# Engineering an antibody Fv against an HTH arsR-type protein

The target is an HTH arsR-type domain-containing protein from Nitrososphaerota.

Target sequence: MIPEQKIAELSNIFNALGNETRLKILLIASQNDRPLHIKAYARLLKKRYSAVYRHISILHRAGLVTIYEVGRSRVVALRKGLDIGTLIRALASVGIITDE

Starting heavy (HC) and light (LC) chains, each numbered sequentially: VH: EVKLEESGGGLVQPGGSMKLSCVASGFTFSDYEMNWVRQSPEKGLEWVAEIMSKLDGGGTHYAESVKGRFTISRDDSKSSVYLQMNNLRPEDTGIYYCTRDDEHLMDYWGQGTLVTVSA VL: DIVLTQSPASLAVSLGQRATISCRASESVELAGLVALNWFQQKPGQPPKLLIYSGSNLASGVPARFSGSGSGTDFSLNIHPMEEDDIAMYFCQQTLNLPITFGGGTKLEIK

The two are predicted to dock like this:
């Protein structure tokens, strides 16, 4: 059914998703056509740059975002092909969250 | 009481140099990002430079119009932020404010120091 | 750069009436419902003072007759009822991207 290696992968992904700030980062990334500078996420969320950088690093290690270096700046986008809306609908379809 | 007090402005000829200082009190200076913002009748309010807190890595960023000519720095032991301005141009004329940035809000501003660049 | 265009450049309002100041951004300053647009007041001879942050939130000590609204690229500052203490310049500011930019300002006077 689910291999042992897949269970560990799922655990890392769900751990990365289990934080309100990281979910907001993913939503910001999903609504923007271009990668944003890490500090733009910090400005929108009104949080310290270092705290946002740590959250983005967690999302990156889980494979949910891509970090690009442009000169001395770092920009962040959703992993190509990731659809946050589909993830939310899947949770609703299995009854974990409601459609209300 | 949060206070920011700029100094070091004055009259300078084009091509000259000047160093502005801003002394802070009433808060833990090292925890905060600091900015310089200038104001002129021609351009209004114009962001000049930022310097992040030590906890956020102390990074600096500059407006394109001053990049390579201006340097922002801080001395947390003196609760001070500085702006070194080199190769000054007439368009750099204005009132220079230092600002405290709290969670990306410029919530406190100094009274400003006037810089006049004129032949 | 994100350009902020304020209108009108100058506004005269009778005491007790409503003053409305507009700010339009050249690109959205709102993502995922999070707004990076602020308003400042500057009285003659004084530095700017934060009034409104994140589109609609009153800064500490700001009277409730000030309000902010808008979304995306279009924002408004409202003052109702207009009081003599409100004679000032008003600026919008975006903090989404560097460079941080300000609107050109609106001068508010008593009619």
């Amino acid at each position: 059914m689910i291999p042992e290696q897949k269970i560990a992968e799922l655990s890392n992904i769900f751990n990365a998703l289990g934080n309100e700030t990281r979910l907001k980062i993913l939503l910001i990334a999903s609504q923007n056509d271009r990668p944003l500078h890490i500090k733009a996420y910090a400005r929108l969320l009104k949080k310290r740059y270092s705290a946002v950088y740590r959250h983005i690093s967690i999302l990156h290690r889980a494979g949910l975002v891509t970090i690009y270096e442009v000169g001395r700046s770092r920009v962040v986008a959703l992993r190509k092909g990731l659809d946050i809306g589909t993830l939310i609908r899947a949770l609703a379809s299995v009854g974990i969250i409601t459609d209300e | 009481e949060v206070k920011l007090e700029e100094s070091g402005g004055g009259l300078v000829q084009p091509g000259g140099s000047m160093k502005l200082s801003c002394v802070a009190s009433g808060f833990t200076f090292s925890d905060y990002e600091m900015n310089w913002v200038r104001q002129s009748p021609e351009k209004g309010l114009e962001w000049v430079a930022e310097i992040m807190s030590k906890l956020d890595g102390g990074g600096t960023h500059y407006a394109e119009s001053v990049k390579g000519r201006f340097t922002i720095s801080r001395d947390d032991s003196k609760s001070s932020v500085y702006l070194q301005m080199n190769n000054l141009r007439p368009e750099d004329t204005g009132i220079y404010y230092c600002t405290r940035d709290d969670e990306h809000l410029m919530d406190y501003w100094g009274q400003g120091t006037l810089v006049t660049v004129s032949a | 750069d994100i350009v902020l265009t304020q209108s009108p450049a100058s506004l005269a309002v009778s005491l007790g009436q409503r003053a409305t100041i507009s700010c339009r951004a050249s690109e959205s300053v709102e993502l995922a419902g999070l707004v990076a647009l602020n308003w400042f007041q500057q009285k003659p001879g004084q530095p700017p003072k934060l009034l409104i942050y994140s589109g609609s939130n009153l800064a500490s000590g700001v009277p409730a007759r000030f309000s902010g609204s808008g979304s995306g690229t279009d924002f408004s500052l409202n003052i109702h009822p207009m009081e003599e203490d409100d004679i000032a310049m008003y600026f919008c500011q975006q903090t989404l991207n560097l460079p941080i930019t300000f609107g050109g300002g609106t001068k508010l006077e008593i009619k």

All structures here are computer models, and their binding effects are predicted rather than measured.

## CDR-H2 and the light-chain loops

The first variant carries HC D56Y/LC L31F, and predicted binding is greatly weakened relative to the starting design, our initial reference. In the reference, HC D56 rests against target Y49 and hydrogen-bonds to the backbone and side chain of S50, while LC L31 lies against target I28, N32 and L44. Aromatic rings may be too bulky at either site, but the variant cannot be placed reliably on the target.

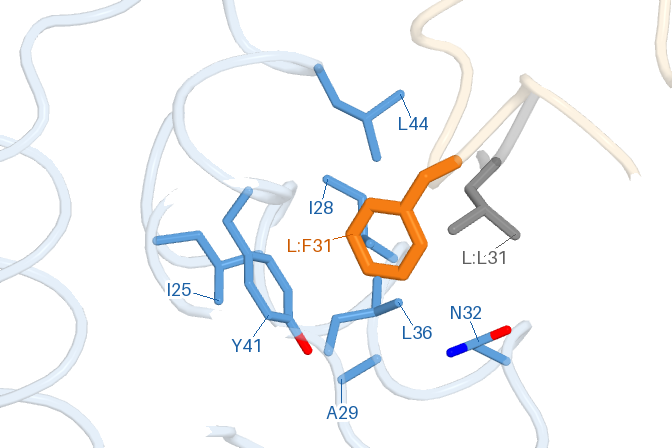
LC L31F overlaid on the reference pose near target I28, N32 and L44, with the old side chain gray, the new one orange and target residues blue. The close-ups each come from a single predicted structure, whose polar contacts are dashed; the text follows the consensus of the predictions, so the two can differ.

For HC L55F/D56G, the computed verdict is strongly destabilizing for binding. HC L55 only grazes target R48 and S50, whereas glycine at HC 56 removes a hydrogen-bonding carboxylate. That loss is a plausible cause, although no dependable model of the complex confirms it.

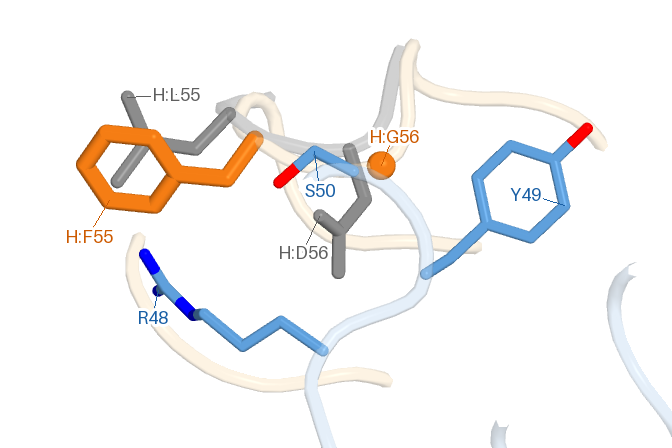
HC L55F/D56G overlaid on the reference pose beside target R48, Y49 and S50.

Should HC D56Q/LC L31W/LC L98K be made, recognition of the target is predicted to deteriorate sharply. HC 56 loses its charge, LC 31 gains bulk, and lysine replaces a leucine touching target R43, where like charges could repel. With the binding geometry unresolved, any of these could be responsible.

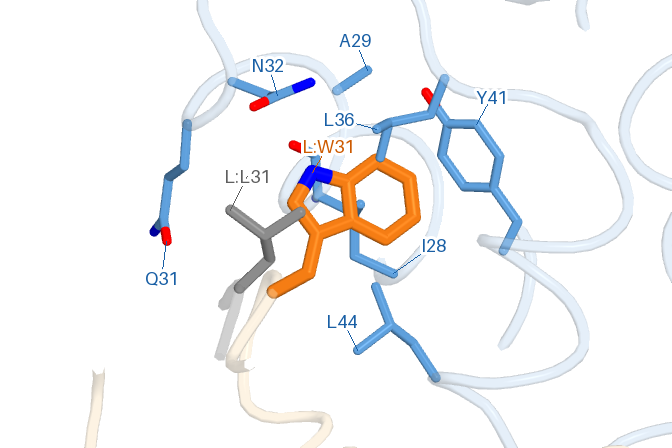
LC L31W overlaid on the reference pose among target I28, N32 and L44.

With HC L55F/LC N97H, predicted binding is weakened relative to the reference. Both original residues are peripheral, HC L55 near target R48 and S50, and LC N97 near target A40 and R43. These faint contacts do not explain the loss, and the variant's placement is uncertain.

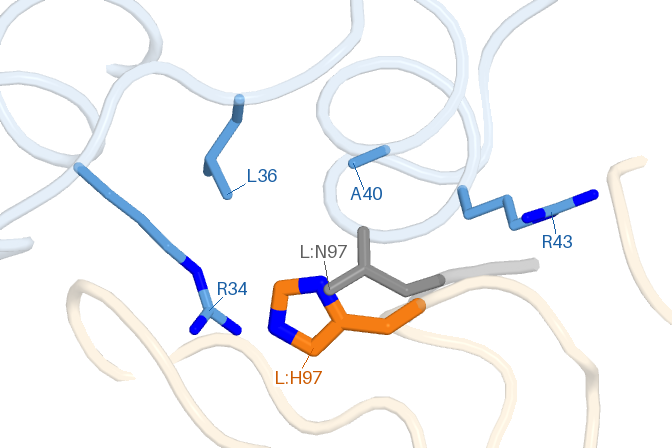
LC N97H with target R34, L36, A40 and R43.

## Around target R43 and K46

For LC T95I, the computed verdict is stabilizing for binding, and this variant becomes the reference. A backbone hydrogen bond to target R43 gives way to packing against that residue, whose methylene groups may suit isoleucine. HC E103 also gains a salt bridge to target K46, so part of the benefit may be indirect.

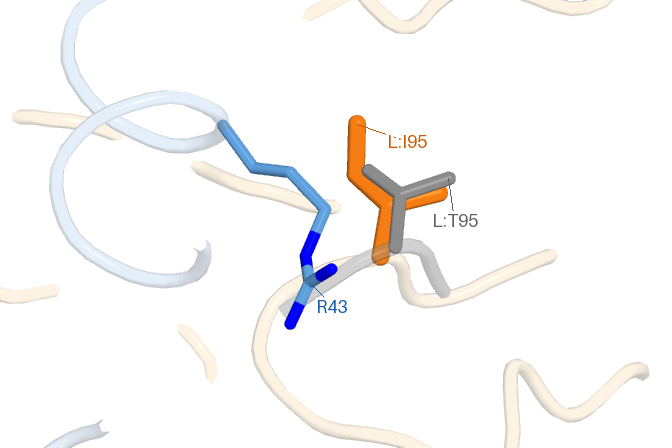
LC T95I beside target R43.

Should HC D56E/LC Y53L/LC L96T be made, recognition is expected to deteriorate severely. In the reference, HC D56 now also forms a salt bridge with target R48, LC Y53 touches target K46, and LC L96 meets target R43 and L44. Glutamate keeps the charge but may overreach, while the smaller LC side chains may lose packing. No trustworthy geometry emerges to separate these effects.

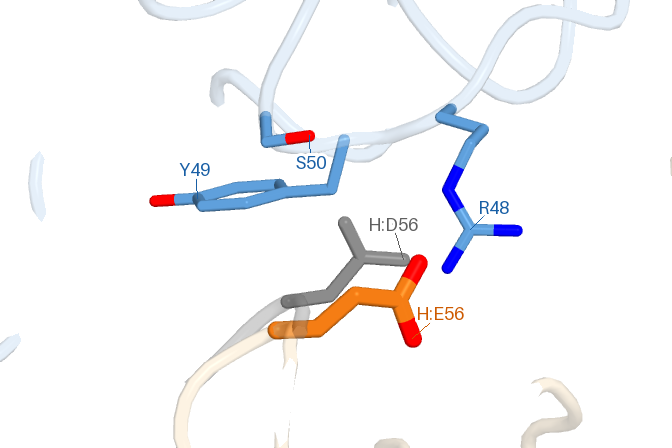
HC D56E overlaid on the reference pose near target R48, Y49 and S50.

With HC E103N/L105D, predicted binding is improved, and both edits join the reference. The salt bridge to target K46 moves from HC 103 to HC 105, where leucine hardly made contact. HC N103 packs against the same lysine and makes a backbone hydrogen bond to it. This fuller engagement probably outweighs the loss of LC Y53's contact with that lysine.

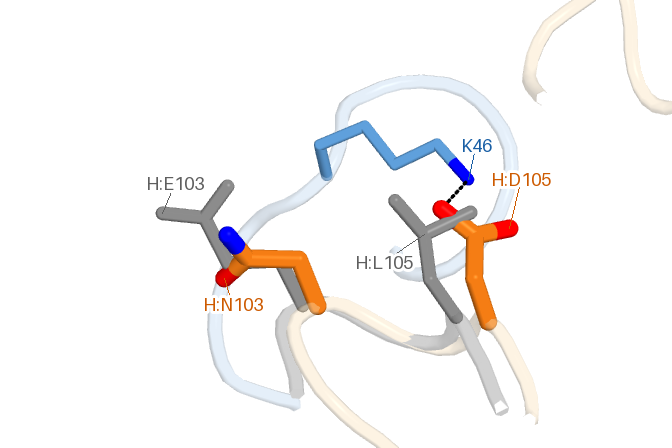
HC E103N/L105D around target K46.

## The light chain against the target helices

For LC L31M, the computed verdict is roughly neutral for binding, so the reference stands. Methionine keeps leucine's contacts with target I28, N32 and L44 and drops the one with target Q31. One flexible hydrophobic side chain apparently serves about as well as the other.

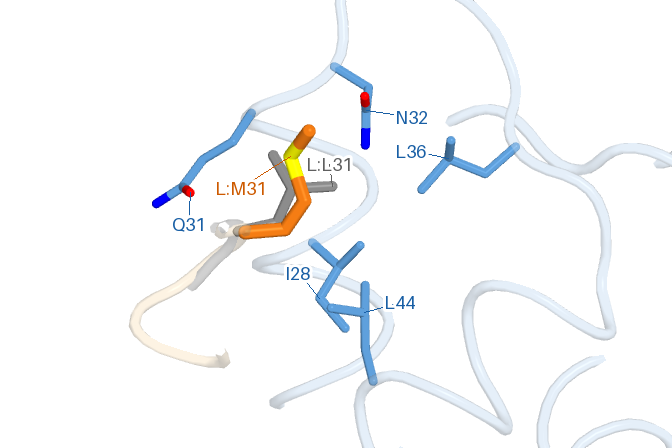
LC L31M among target I28, Q31, N32 and L44.

Should LC L31M/P99S/I100L be made, recognition is predicted to improve, and all three edits enter the reference. LC L100 packs against target R43, which isoleucine scarcely reached, while LC 99 has no stable contact before or after. LC I95 and N97 gain backbone hydrogen bonds to that arginine as LC L96 and L98 release it, suggesting that CDR-L3 resettles. Because LC L31M alone is neutral, the CDR-L3 pair probably matters, though neither edit is isolated.

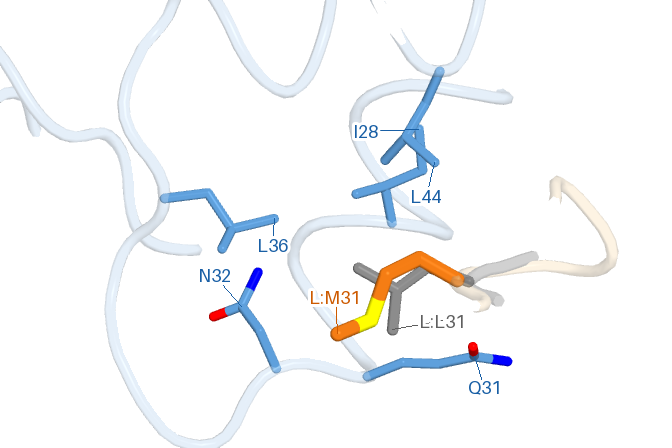
LC L31M in the triple variant, with target I28, N32, L36 and L44.

## CDR-H2 and the wider interface

With HC D56F/LC N97Q, predicted binding is weakened relative to the reference. LC Q97 retains the backbone hydrogen bond to target R43. HC F56, however, merely leans on target S50, giving up aspartate's salt bridge and hydrogen bonds, and HC S53 loses its bond to target R48. The broken polar network is the likelier cause.

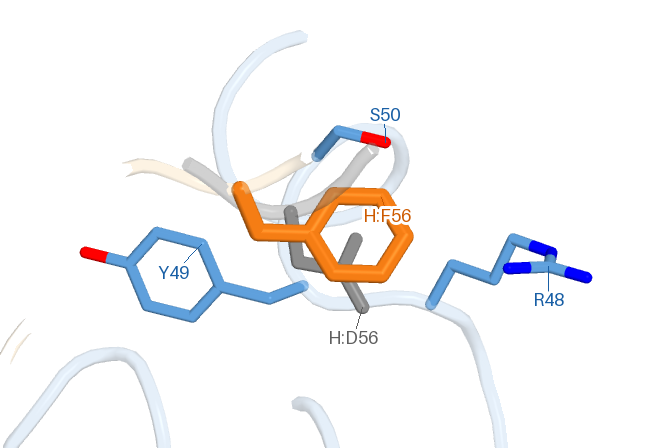
HC D56F beside target R48, Y49 and S50.

For HC D105S/LC L98Q/LC L100F, the computed verdict is strongly destabilizing for binding. Serine forfeits the salt bridge to target K46. LC Q98 stays against target H37 and trades contact with K39 for a hydrogen bond to S73, while LC F100 still meets target R43. The missing charge pair is a reasonable suspect, though the LC edits may contribute.

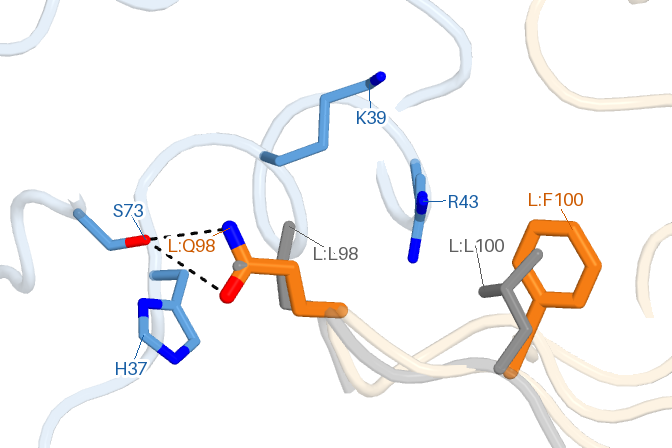
LC L98Q/L100F with target H37, K39, R43 and S73.

Should HC D31V/LC A32D be made, recognition is expected to deteriorate sharply. HC 31 loses only a marginal contact with target R48. LC A32 fits against target L27 and I28 and makes a backbone hydrogen bond to target Q31, whereas aspartate keeps only the L27 contact. A carboxylate probably pays a high price for shedding water on this hydrophobic surface.

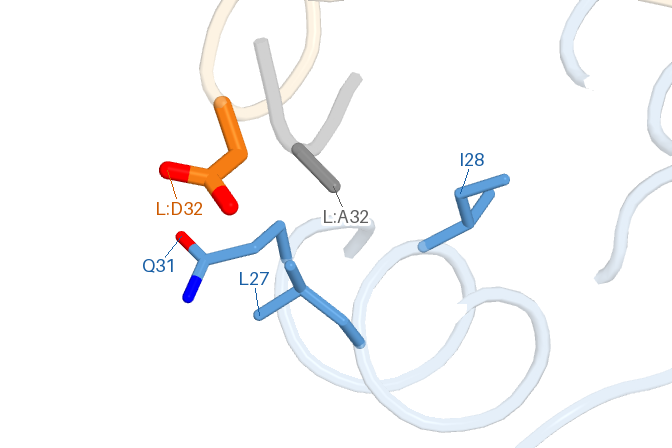
LC A32D facing target L27, I28 and Q31.

With HC D56T/LC N97T/LC L100F, predicted binding is greatly weakened. Both LC positions preserve their contacts with target R43. HC T56 still touches target Y49 but loses the bonds to R48 and S50, suggesting that a hydroxyl is a poor substitute for the carboxylate.

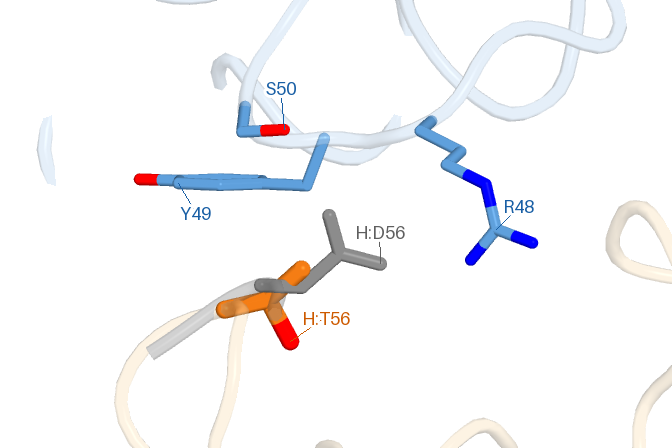
HC D56T near target R48, Y49 and S50.

## Around target K39, L44 and R48

For LC M31A, the computed verdict is about neutral for binding, and the reference keeps methionine. Alanine touches target I28 but no longer reaches N32 or L44. Those extra contacts seem to contribute little.

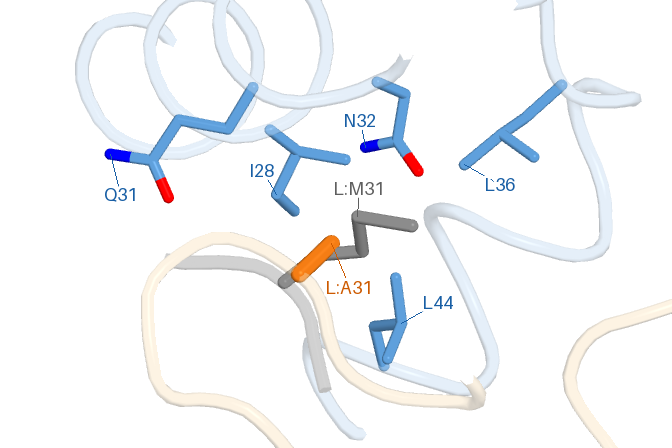
LC M31A with target I28, N32 and L44.

Should HC E50Y/M52F/D105Q be made, recognition is predicted to deteriorate severely. The aromatic rings preserve packing against target K39 and Y49. However, HC 50 loses its salt bridges to target K39 and R43, HC 105 loses its bridge to target K46, and HC N103 stops hydrogen-bonding to K46. Packing apparently cannot replace charge pairing on this basic surface.

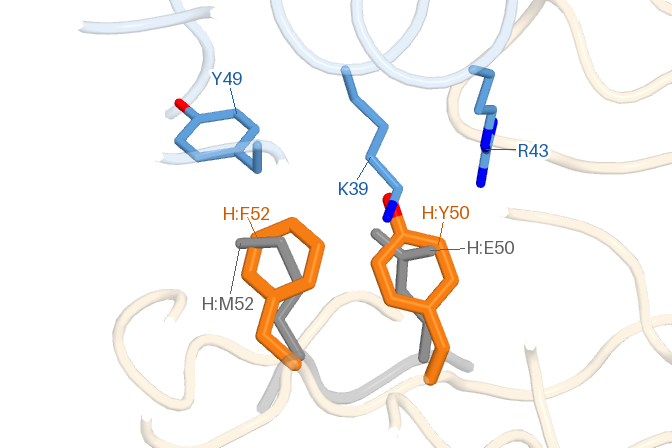
HC E50Y/M52F beside target K39, R43 and Y49.

With LC L96Q, predicted binding is weakened relative to the reference. Leucine rests against target L44, whereas polar glutamine only brushes A40 and L44. This single edit points to a preference for a hydrophobic side chain, although nearby backbone bonds to target R43 also rearrange.

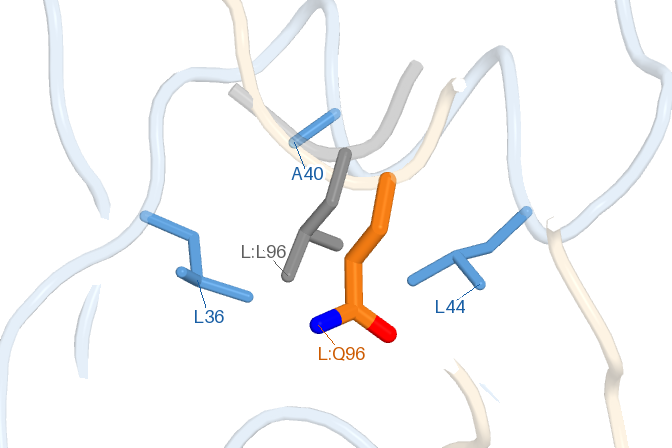
LC L96Q near target L36, A40 and L44.

For HC S53Y/L55T, the computed verdict is essentially neutral for binding, and the reference is retained. The two positions exchange roles at target R48: HC 53 goes from hydrogen bonding to packing, and HC 55 does the reverse. The changes may offset each other.

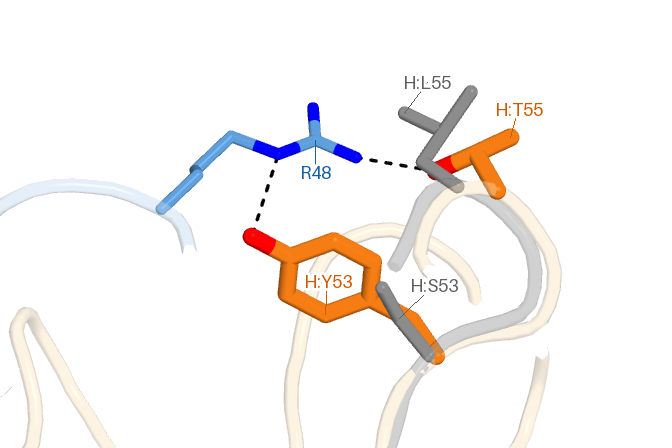
HC S53Y/L55T around target R48.

Should LC M31T/A36I be made, recognition is expected to deteriorate. LC T31 hydrogen-bonds to target N32 and keeps L44 but leaves I28. LC I36 packs against target R43 and L44, where alanine had little contact, while LC L34 loses target L45. Since LC 31 tolerates alanine, lost size is an unlikely explanation, and threonine's polarity or crowding by isoleucine is more plausible.

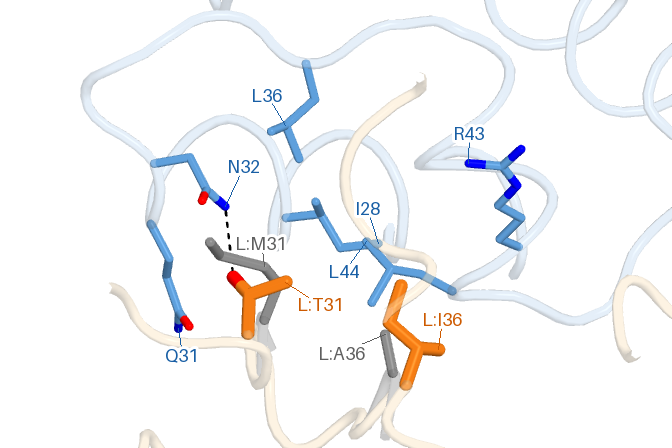
LC M31T/A36I among target I28, N32, R43 and L44.

## The whole interface

The best design carries HC E103N/L105D and LC L31M/T95I/P99S/I100L. It is predicted to bind far better than the starting design, and its interface is modelled with confidence.

Final sequences: VH: EVKLEESGGGLVQPGGSMKLSCVASGFTFSDYEMNWVRQSPEKGLEWVAEIMSKLDGGGTHYAESVKGRFTISRDDSKSSVYLQMNNLRPEDTGIYYCTRDDNHDMDYWGQGTLVTVSA VL: DIVLTQSPASLAVSLGQRATISCRASESVEMAGLVALNWFQQKPGQPPKLLIYSGSNLASGVPARFSGSGSGTDFSLNIHPMEEDDIAMYFCQQILNLSLTFGGGTKLEIK

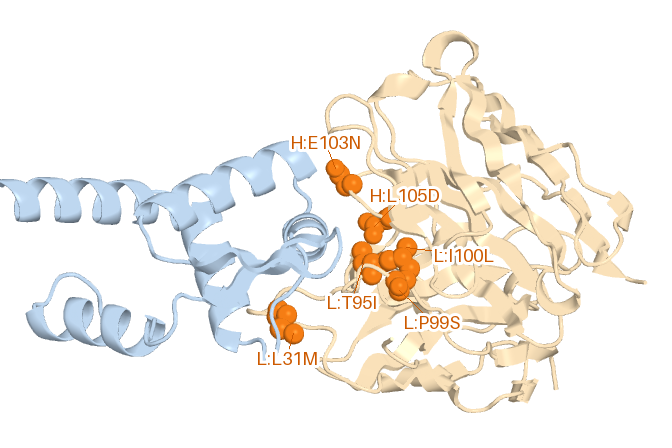
The final complex, with the target pale blue, the binder pale orange and side chains that differ from the start as orange spheres.

The predictions favor an acidic heavy chain opposite the target's basic residues. HC E33 and E50 pair with target K39, HC E50 also with target R43, and HC D105 with target K46, beside contacts from HC N103 and H104. HC D56 engages target R48 through S50. Every variant replacing this aspartate fares worse, although each also carries other edits.

On the light chain, the predictions favor modest hydrophobic side chains: LC I95 and L100 against target R43, LC L96 against target L44, and the small LC A32 against target L27 and I28. LC 31 accepts leucine, methionine or alanine.

The models disfavor glutamine at LC 96. With less certainty, because the edits come in combinations, they also argue against removing the carboxylates at HC 50, 56 and 105, placing an acid at LC 32, or putting an aromatic ring at LC 31 or 100.